Redesigning a nanobody against a Nocardioides HTH HARE-type protein

The target was an HTH HARE-type domain-containing protein from Nocardioides, possibly just one domain of it: MPMPPPNPTTDGRSDPQTRHEVQQVVRALREEGPAPVTRLEEVLGARFWDDGRFEHAVAVALTEGLVRRGTDGALASS

The starting nanobody, numbered sequentially rather than by an antibody scheme, was: QVQLVESGGGLVQAGGSLRLSCAASGSIENVDIMGWYRQAPGKQRELVAAIIEGLKPVYADSVKGRFTLSRDNAKNTVYLQMNSLKPEDTAVYYCNVYTGREYWGQGTQVTVSS

Folding the sequences together gives this model.
């Protein structure tokens, strides 16, 4: 029998700052529709976020299935 | 279906280095994320480092400047070079891959003795 995967809910994905940042990413994609990551960076002002925070939020959004990447590389809200 | 093969863990003295490898097999088109998490006994699992397609790598604050993540796209392999290791880095390190579905390795033990 396969062992269940480790539970990721406690691995830096559940803190309030991360949750808010993830929601900003999802909301931006809902408003923009499918968009390249460079457009998302522009819309959210990602250059003004603390280093690594934007990338982490995108990773979490993808891992949780809130965002997906299409075959052309664009991100979209799920 | 993706299968992950981790290697490179072991015992090392403080100040030392290790290089972890994680090779992903099977169909690997649409790999969005490859990276590493770690979990020490009695602690929560935490992100160590990840490469997200189209973005610069992300690192936990506790490892910035000491650990370097790299990816060999031709081999679908991610590496974690760990330098200046500290006893606080002792943990099981798990490879993590996301392709639309999340995959985890079985973990490799890293032990840093003082």
């Amino acid at each position: 029998m396969p062992m269940p995967p480790p539970n990721p809910t406690t691995d830096g994905r559940s803190d309030p700052q991360t949750r808010h940042e993830v929601q900003q990413v999802v909301r931006a994609l809902r408003e923009e529709g499918p968009a390249p990551v460079t457009r998302l960076e522009e819309v959210l002002g990602a250059r003004f976020w603390d280093d690594g925070r934007f990338e982490h939020a995108v990773a979490v959004a993808l891992t949780e299935g809130l965002v997906r990447r299409g075959t052309d590389g664009a991100l979209a809200s799920s | 279906q993706v299968q992950l093969v981790e290697s490179g863990g072991g015992l090392v003295q403080a100040g030392g280095s290790l290089r972890l490898s994680c090779a992903a097999s099977g169909s690997i088109e649409n790999v969005d994320i490859m990276g590493w998490y770690r979990q020490a006994p009695g602690k929560q699992r935490e992100l160590v480092a990840a490469i997200i397609e189209g973005l610069k790598p992300v690192y936990a604050d506790s490892v910035k400047g000491r650990f370097t993540l790299s990816r060999d796209n031709a081999k679908n392999t991610v590496y974690l070079q760990m330098n200046s290791l500290k006893p606080e880095d002792t943990a099981v390190y798990y490879c993590n891959v996301y392709t639309g579905r999340e995959y985890w390795g079985q973990g490799t033990q890293v032990t840093v003795s003082s």

All structures and effects on binding here are a computer model's best guesses, not measurements.

The first round tried G54->S in the binder's CDR2, and with it the binder was expected to bind less tightly. The glycine had only grazed the target's V37, and the serine version could not be placed reliably on the target. Glycine allows backbone angles that other residues resist, which may have mattered in this loop.

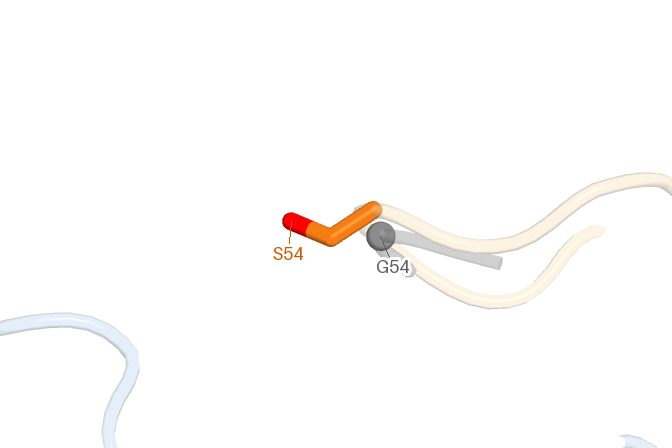
G54->S, with no target residue near enough to draw, in the close-up colours of gray for the old side chain, orange for the new and blue for the target. Each close-up shows one of several predicted models, with close polar atoms joined by dashes; only those that persist from model to model count as bonds in the text.

G54->R, in round two, was predicted to render the binder far less potent than the running best. Again no dependable complex emerged. Since both a small and a large side chain had fared poorly, the loop probably relied on glycine itself.

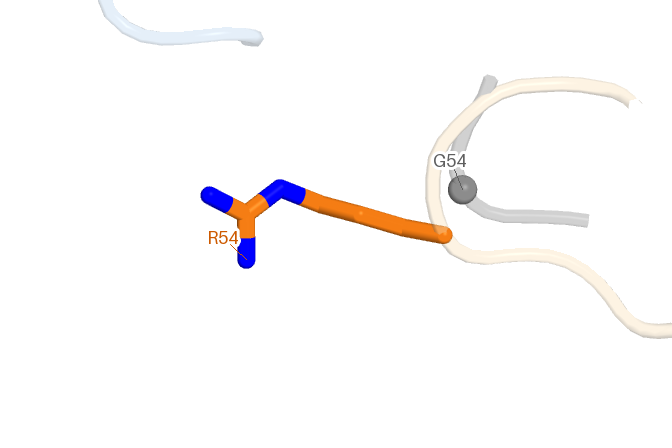
G54->R, with no target residue close enough to show.

Swapping in E53->T, one position earlier in CDR2, left the binder about equally good in the prediction. The glutamate had rested against the target's strand residue R69 and hydrogen-bonded to it through the backbone. Threonine gave up the packing but kept the bond, while the binder's R45 added a backbone bond to the target's T10. The glutamate side chain seemed dispensable, but the swap was not kept.

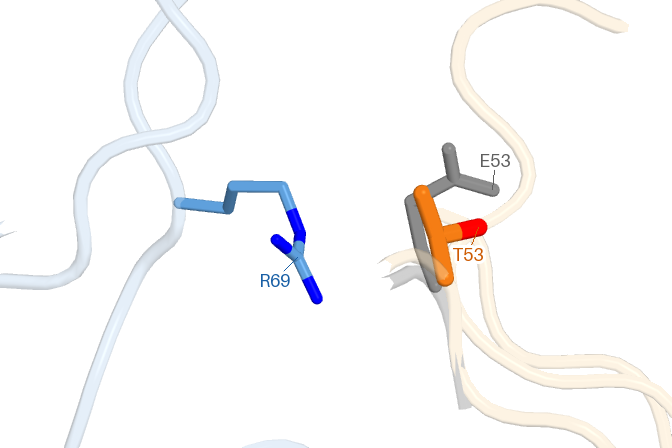
E53->T beside the target's R69.

After E102->D in CDR3, the computed affinity was far lower. The glutamate had formed a salt bridge with the target's R13 and leaned on its T63, whereas the variant had no trustworthy docked position. Aspartate carries the same charge on a chain one carbon shorter, so reach may have been the problem.

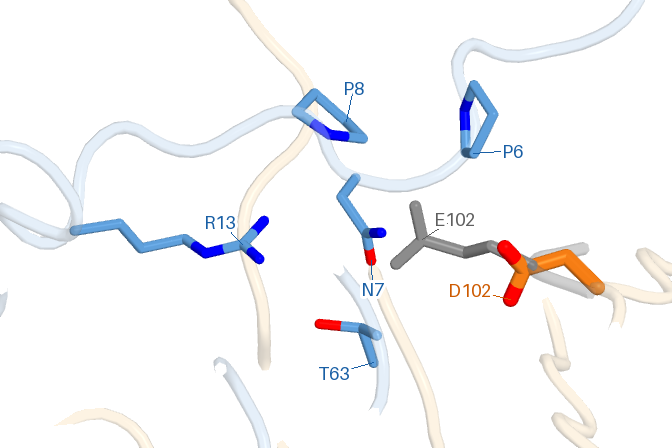
E102->D with the target's P6, N7, P8, R13 and T63.

For the D32->G variant in CDR1, predicted affinity declined sharply. The aspartate had lain against the target's R69 in a salt bridge, and without it the model could not settle on a complex. Losing that charge pair was the likely cause, though glycine could also have loosened the loop.

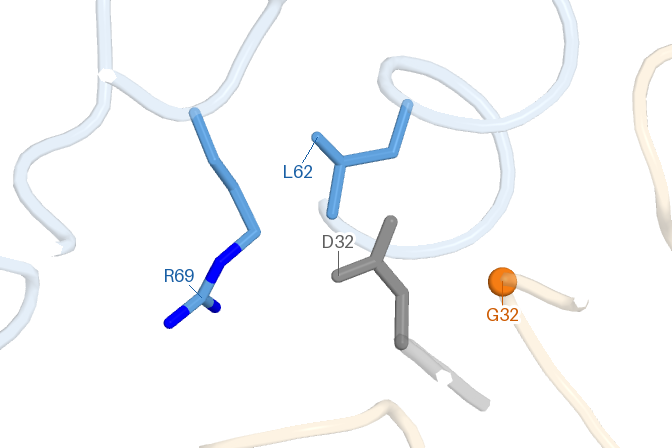
D32->G near the target's L62 and R69.

With I33->L, next along CDR1, the binder was expected to bind much less tightly. The isoleucine had nestled against A59 and L62 on a target helix, and the leucine version yielded no convincing arrangement. These side chains are equal in size but branch at different carbons, which suggested that shape mattered here.

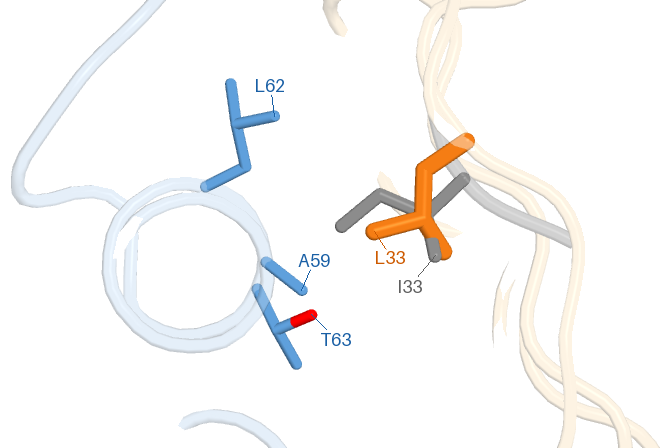
I33->L facing the target's A59, L62 and T63.

I52->V in CDR2 was predicted to render the binder far more potent than the running best. Isoleucine had touched the target's E55 and A59, while valine, one carbon smaller, touched only A59. Contacts alone did not explain the gain, but the trim may have eased crowding against the helix and the charged E55. This design became the running best.

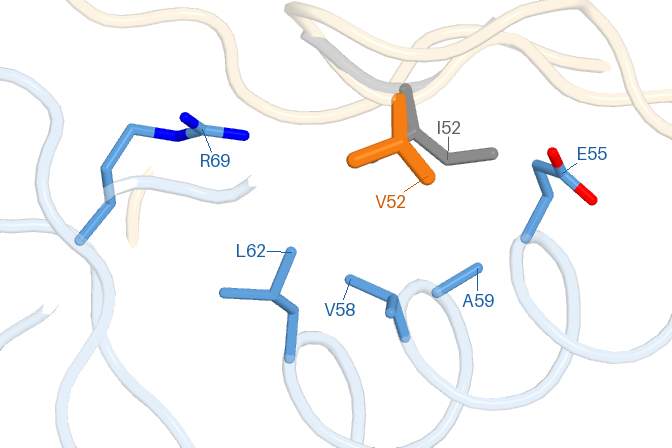
I52->V among the target's E55, V58, A59, L62 and R69.

Swapping in I33->L again, now alongside V52, left a weaker binder according to the model. Leucine kept hold of the target's A59 but traded L62 for T63, and the binder's V52 picked up L62 instead. That apparently did not make up for isoleucine's fit against a nonpolar partner.

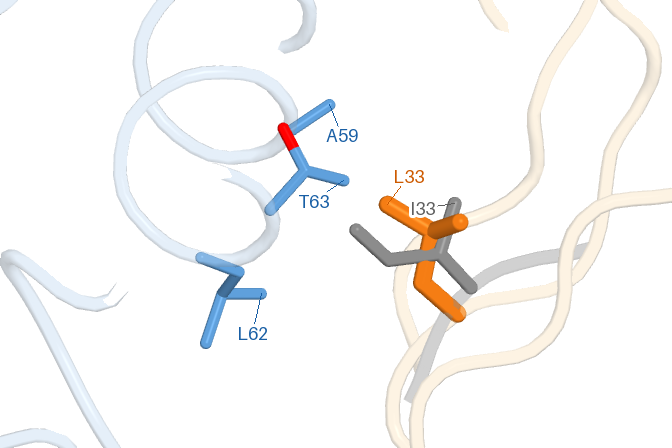
I33->L in the V52 design, with the target's A59, L62 and T63.

After I33->A, the predicted affinity was much lower, and the binder's placement became uncertain. A lone methyl group was presumably too small to cover the target's A59 and L62 as isoleucine had.

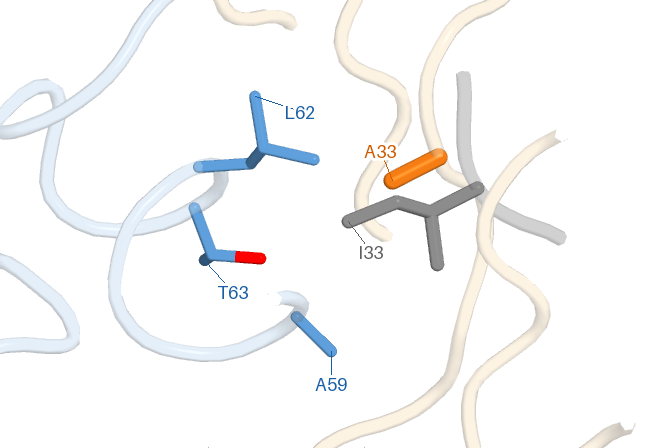
I33->A opposite the target's A59, L62 and T63.

For the I33->M variant, modelled affinity fell steeply. Methionine met the target's A59 but not L62, and the binder shifted. Its framework Y37 moved a hydrogen bond from the target's R13 to T63, and its V52 reached the target's L62. Meanwhile the binder's V58 left the target's G52, and its Y98 lost a hydrogen bond to the backbone of L62. A long, flexible chain seemed a poor substitute for a compact, branched one.

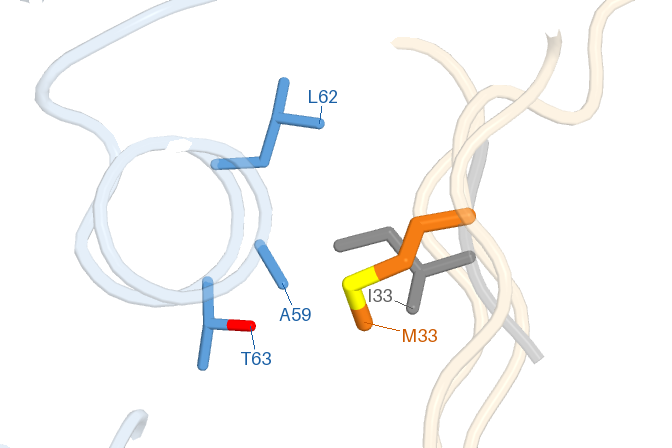
I33->M alongside the target's A59, L62 and T63.

With Y98->I in CDR3, the binder was expected to bind far less tightly. Tyrosine had lain over the target's L62 and T63 and hydrogen-bonded to the L62 backbone. Isoleucine, with neither ring nor hydroxyl, only brushed them, which probably cost the binder an anchor. It shifted, and its V52 and V58 found the target's L62 and E55, but its I33, Y37 and V58 lost their links to the target's L62, R13 and G52, respectively.

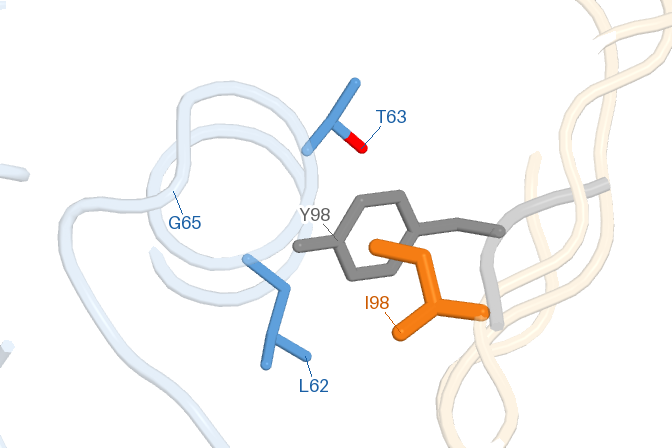
Y98->I near the target's L62, T63 and G65.

V58->M, on the binder's CDR2, was predicted to render it more potent than the running best. Valine had touched G52 in a target loop, whereas methionine lay against the target's helix residues E55 and H56, and the binder's L55 gained contact with the target's E41. The binder's Y37 and E102 lost their hydrogen bond and salt bridge to the target's R13, so the added packing apparently outweighed those polar links. M58 joined V52 in the running best.

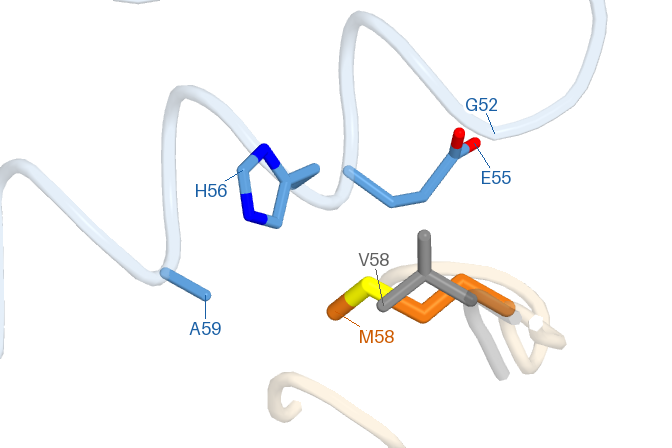
V58->M with the target's G52, E55, H56 and A59.

Swapping in E53->K left a weaker binder in the prediction, even though the binder's E102 regained its salt bridge to the target's R13. Lysine kept the backbone bond to the target's R69 and lost the packing. Threonine had done the same at no evident cost, so the likelier culprit was a positive charge beside the arginine.

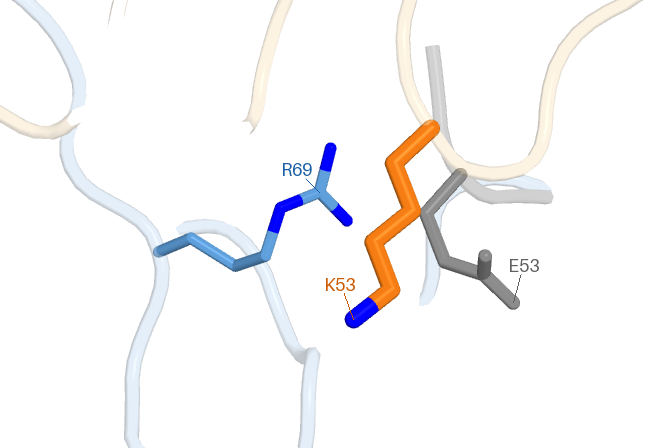
E53->K next to the target's R69.

After Y98->I was retried on the M58 design, the computed affinity was again far lower. Isoleucine touched the target's T63 but lost both the packing and the hydrogen bond to L62, and the binder's K64 lost its salt bridge with the target's D51. This supported a need for tyrosine, without separating the roles of ring and hydroxyl.

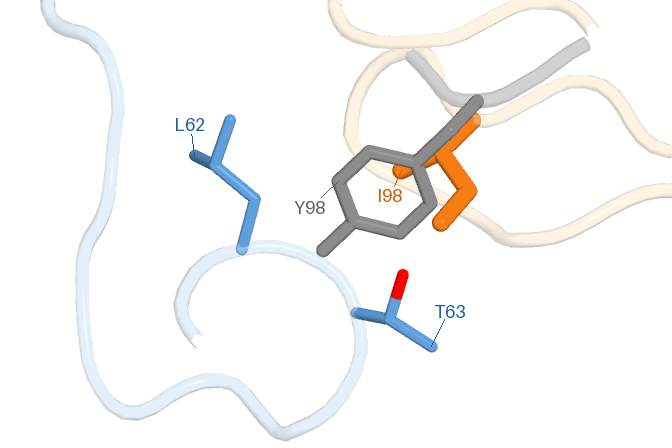
Y98->I in the M58 design, with the target's L62 and T63.

For the I33->L variant of the M58 design, predicted affinity declined. Leucine reached only the target's A59. Whenever a replacement here could be placed, it had missed the target's L62, suggesting that isoleucine's value lay in touching both.

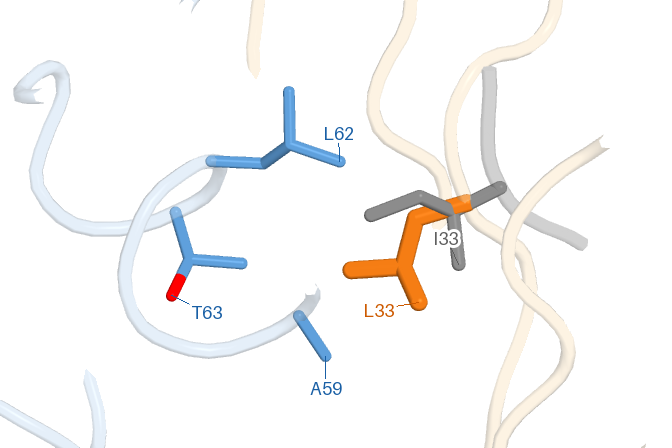
I33->L in the M58 design, near the target's A59, L62 and T63.

With D32->L, the binder was expected to bind much less tightly. By now the aspartate touched the target's L62 as well as pairing with R69, and the leucine variant could not be positioned with any certainty. Neither glycine nor a greasy side chain had stood in for it, which pointed to the negative charge.

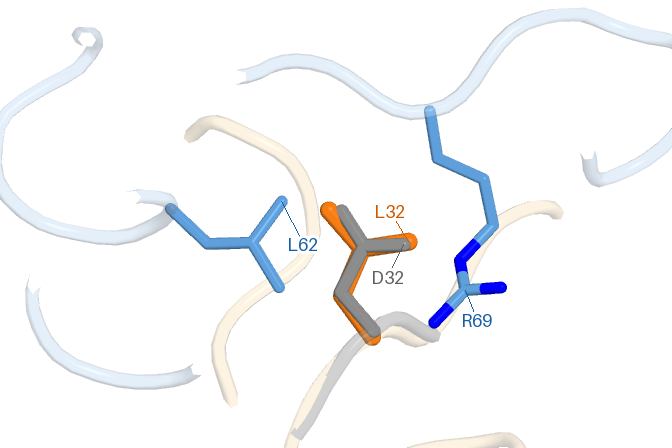
D32->L laid onto the earlier design's pose, with the target's L62 and R69.

E53->D was predicted to leave the binder about as potent as the running best. Like threonine, aspartate kept the backbone bond to the target's R69 and shed the packing, so side-chain length seemed to matter little. The swap was not carried forward.

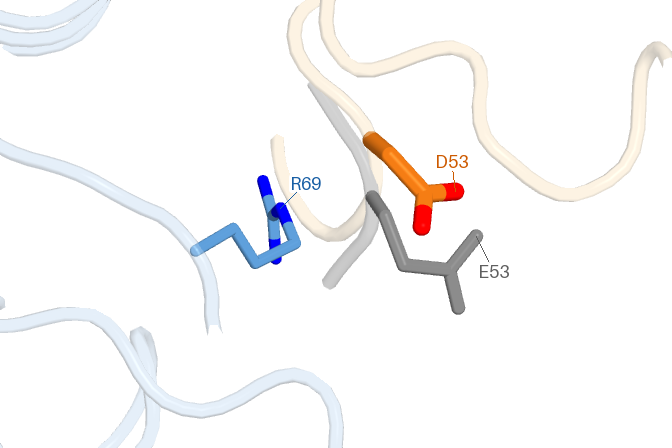
E53->D beside the target's R69.

The best design overall carried I52->V and V58->M. It had a confidently modelled interface and was predicted to bind far better than the start: QVQLVESGGGLVQAGGSLRLSCAASGSIENVDIMGWYRQAPGKQRELVAAIVEGLKPMYADSVKGRFTLSRDNAKNTVYLQMNSLKPEDTAVYYCNVYTGREYWGQGTQVTVSS

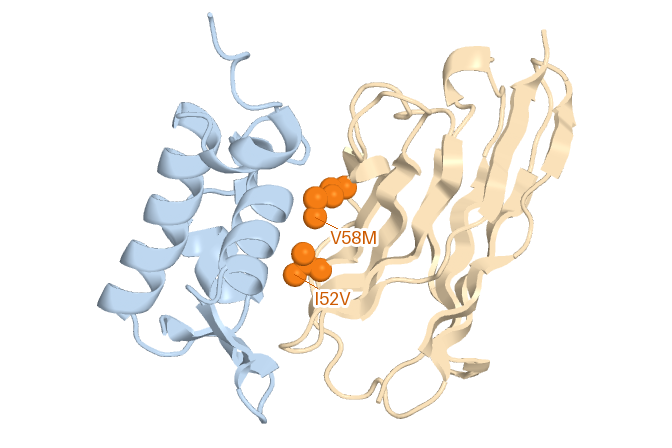
The whole final complex, with the target pale blue, the binder pale orange and the side chains changed from the start as orange spheres.

The predictions favored a binder fitted closely to the target's helical face from E55 to T63. On the binder, that meant isoleucine at 33 against A59 and L62, the smaller valine at 52 against A59, the longer methionine at 58 along E55 and H56, and tyrosine at 98 covering L62 and T63 with a hydrogen bond to the target's backbone. The binder's L55 also sat among the target's V37, E41, F54, E55 and V58, though it was never varied.

Around that core, the predictions favored the binder's D32 paired with the target's R69, and a backbone bond to the same arginine from position 53, where glutamate, aspartate and threonine all served. The binder's K56 formed salt bridges with the target's D51 and E55, its K64 paired with D51, and its Q44 hydrogen-bonded to the target's T9, all likewise untested. The binder changes to avoid, by these predictions, were removing the charge at 32, reshaping I33, putting lysine at 53, giving G54 a side chain and replacing Y98 with isoleucine. Shortening E102 was also disfavored in the starting design, although the final one did without its salt bridge.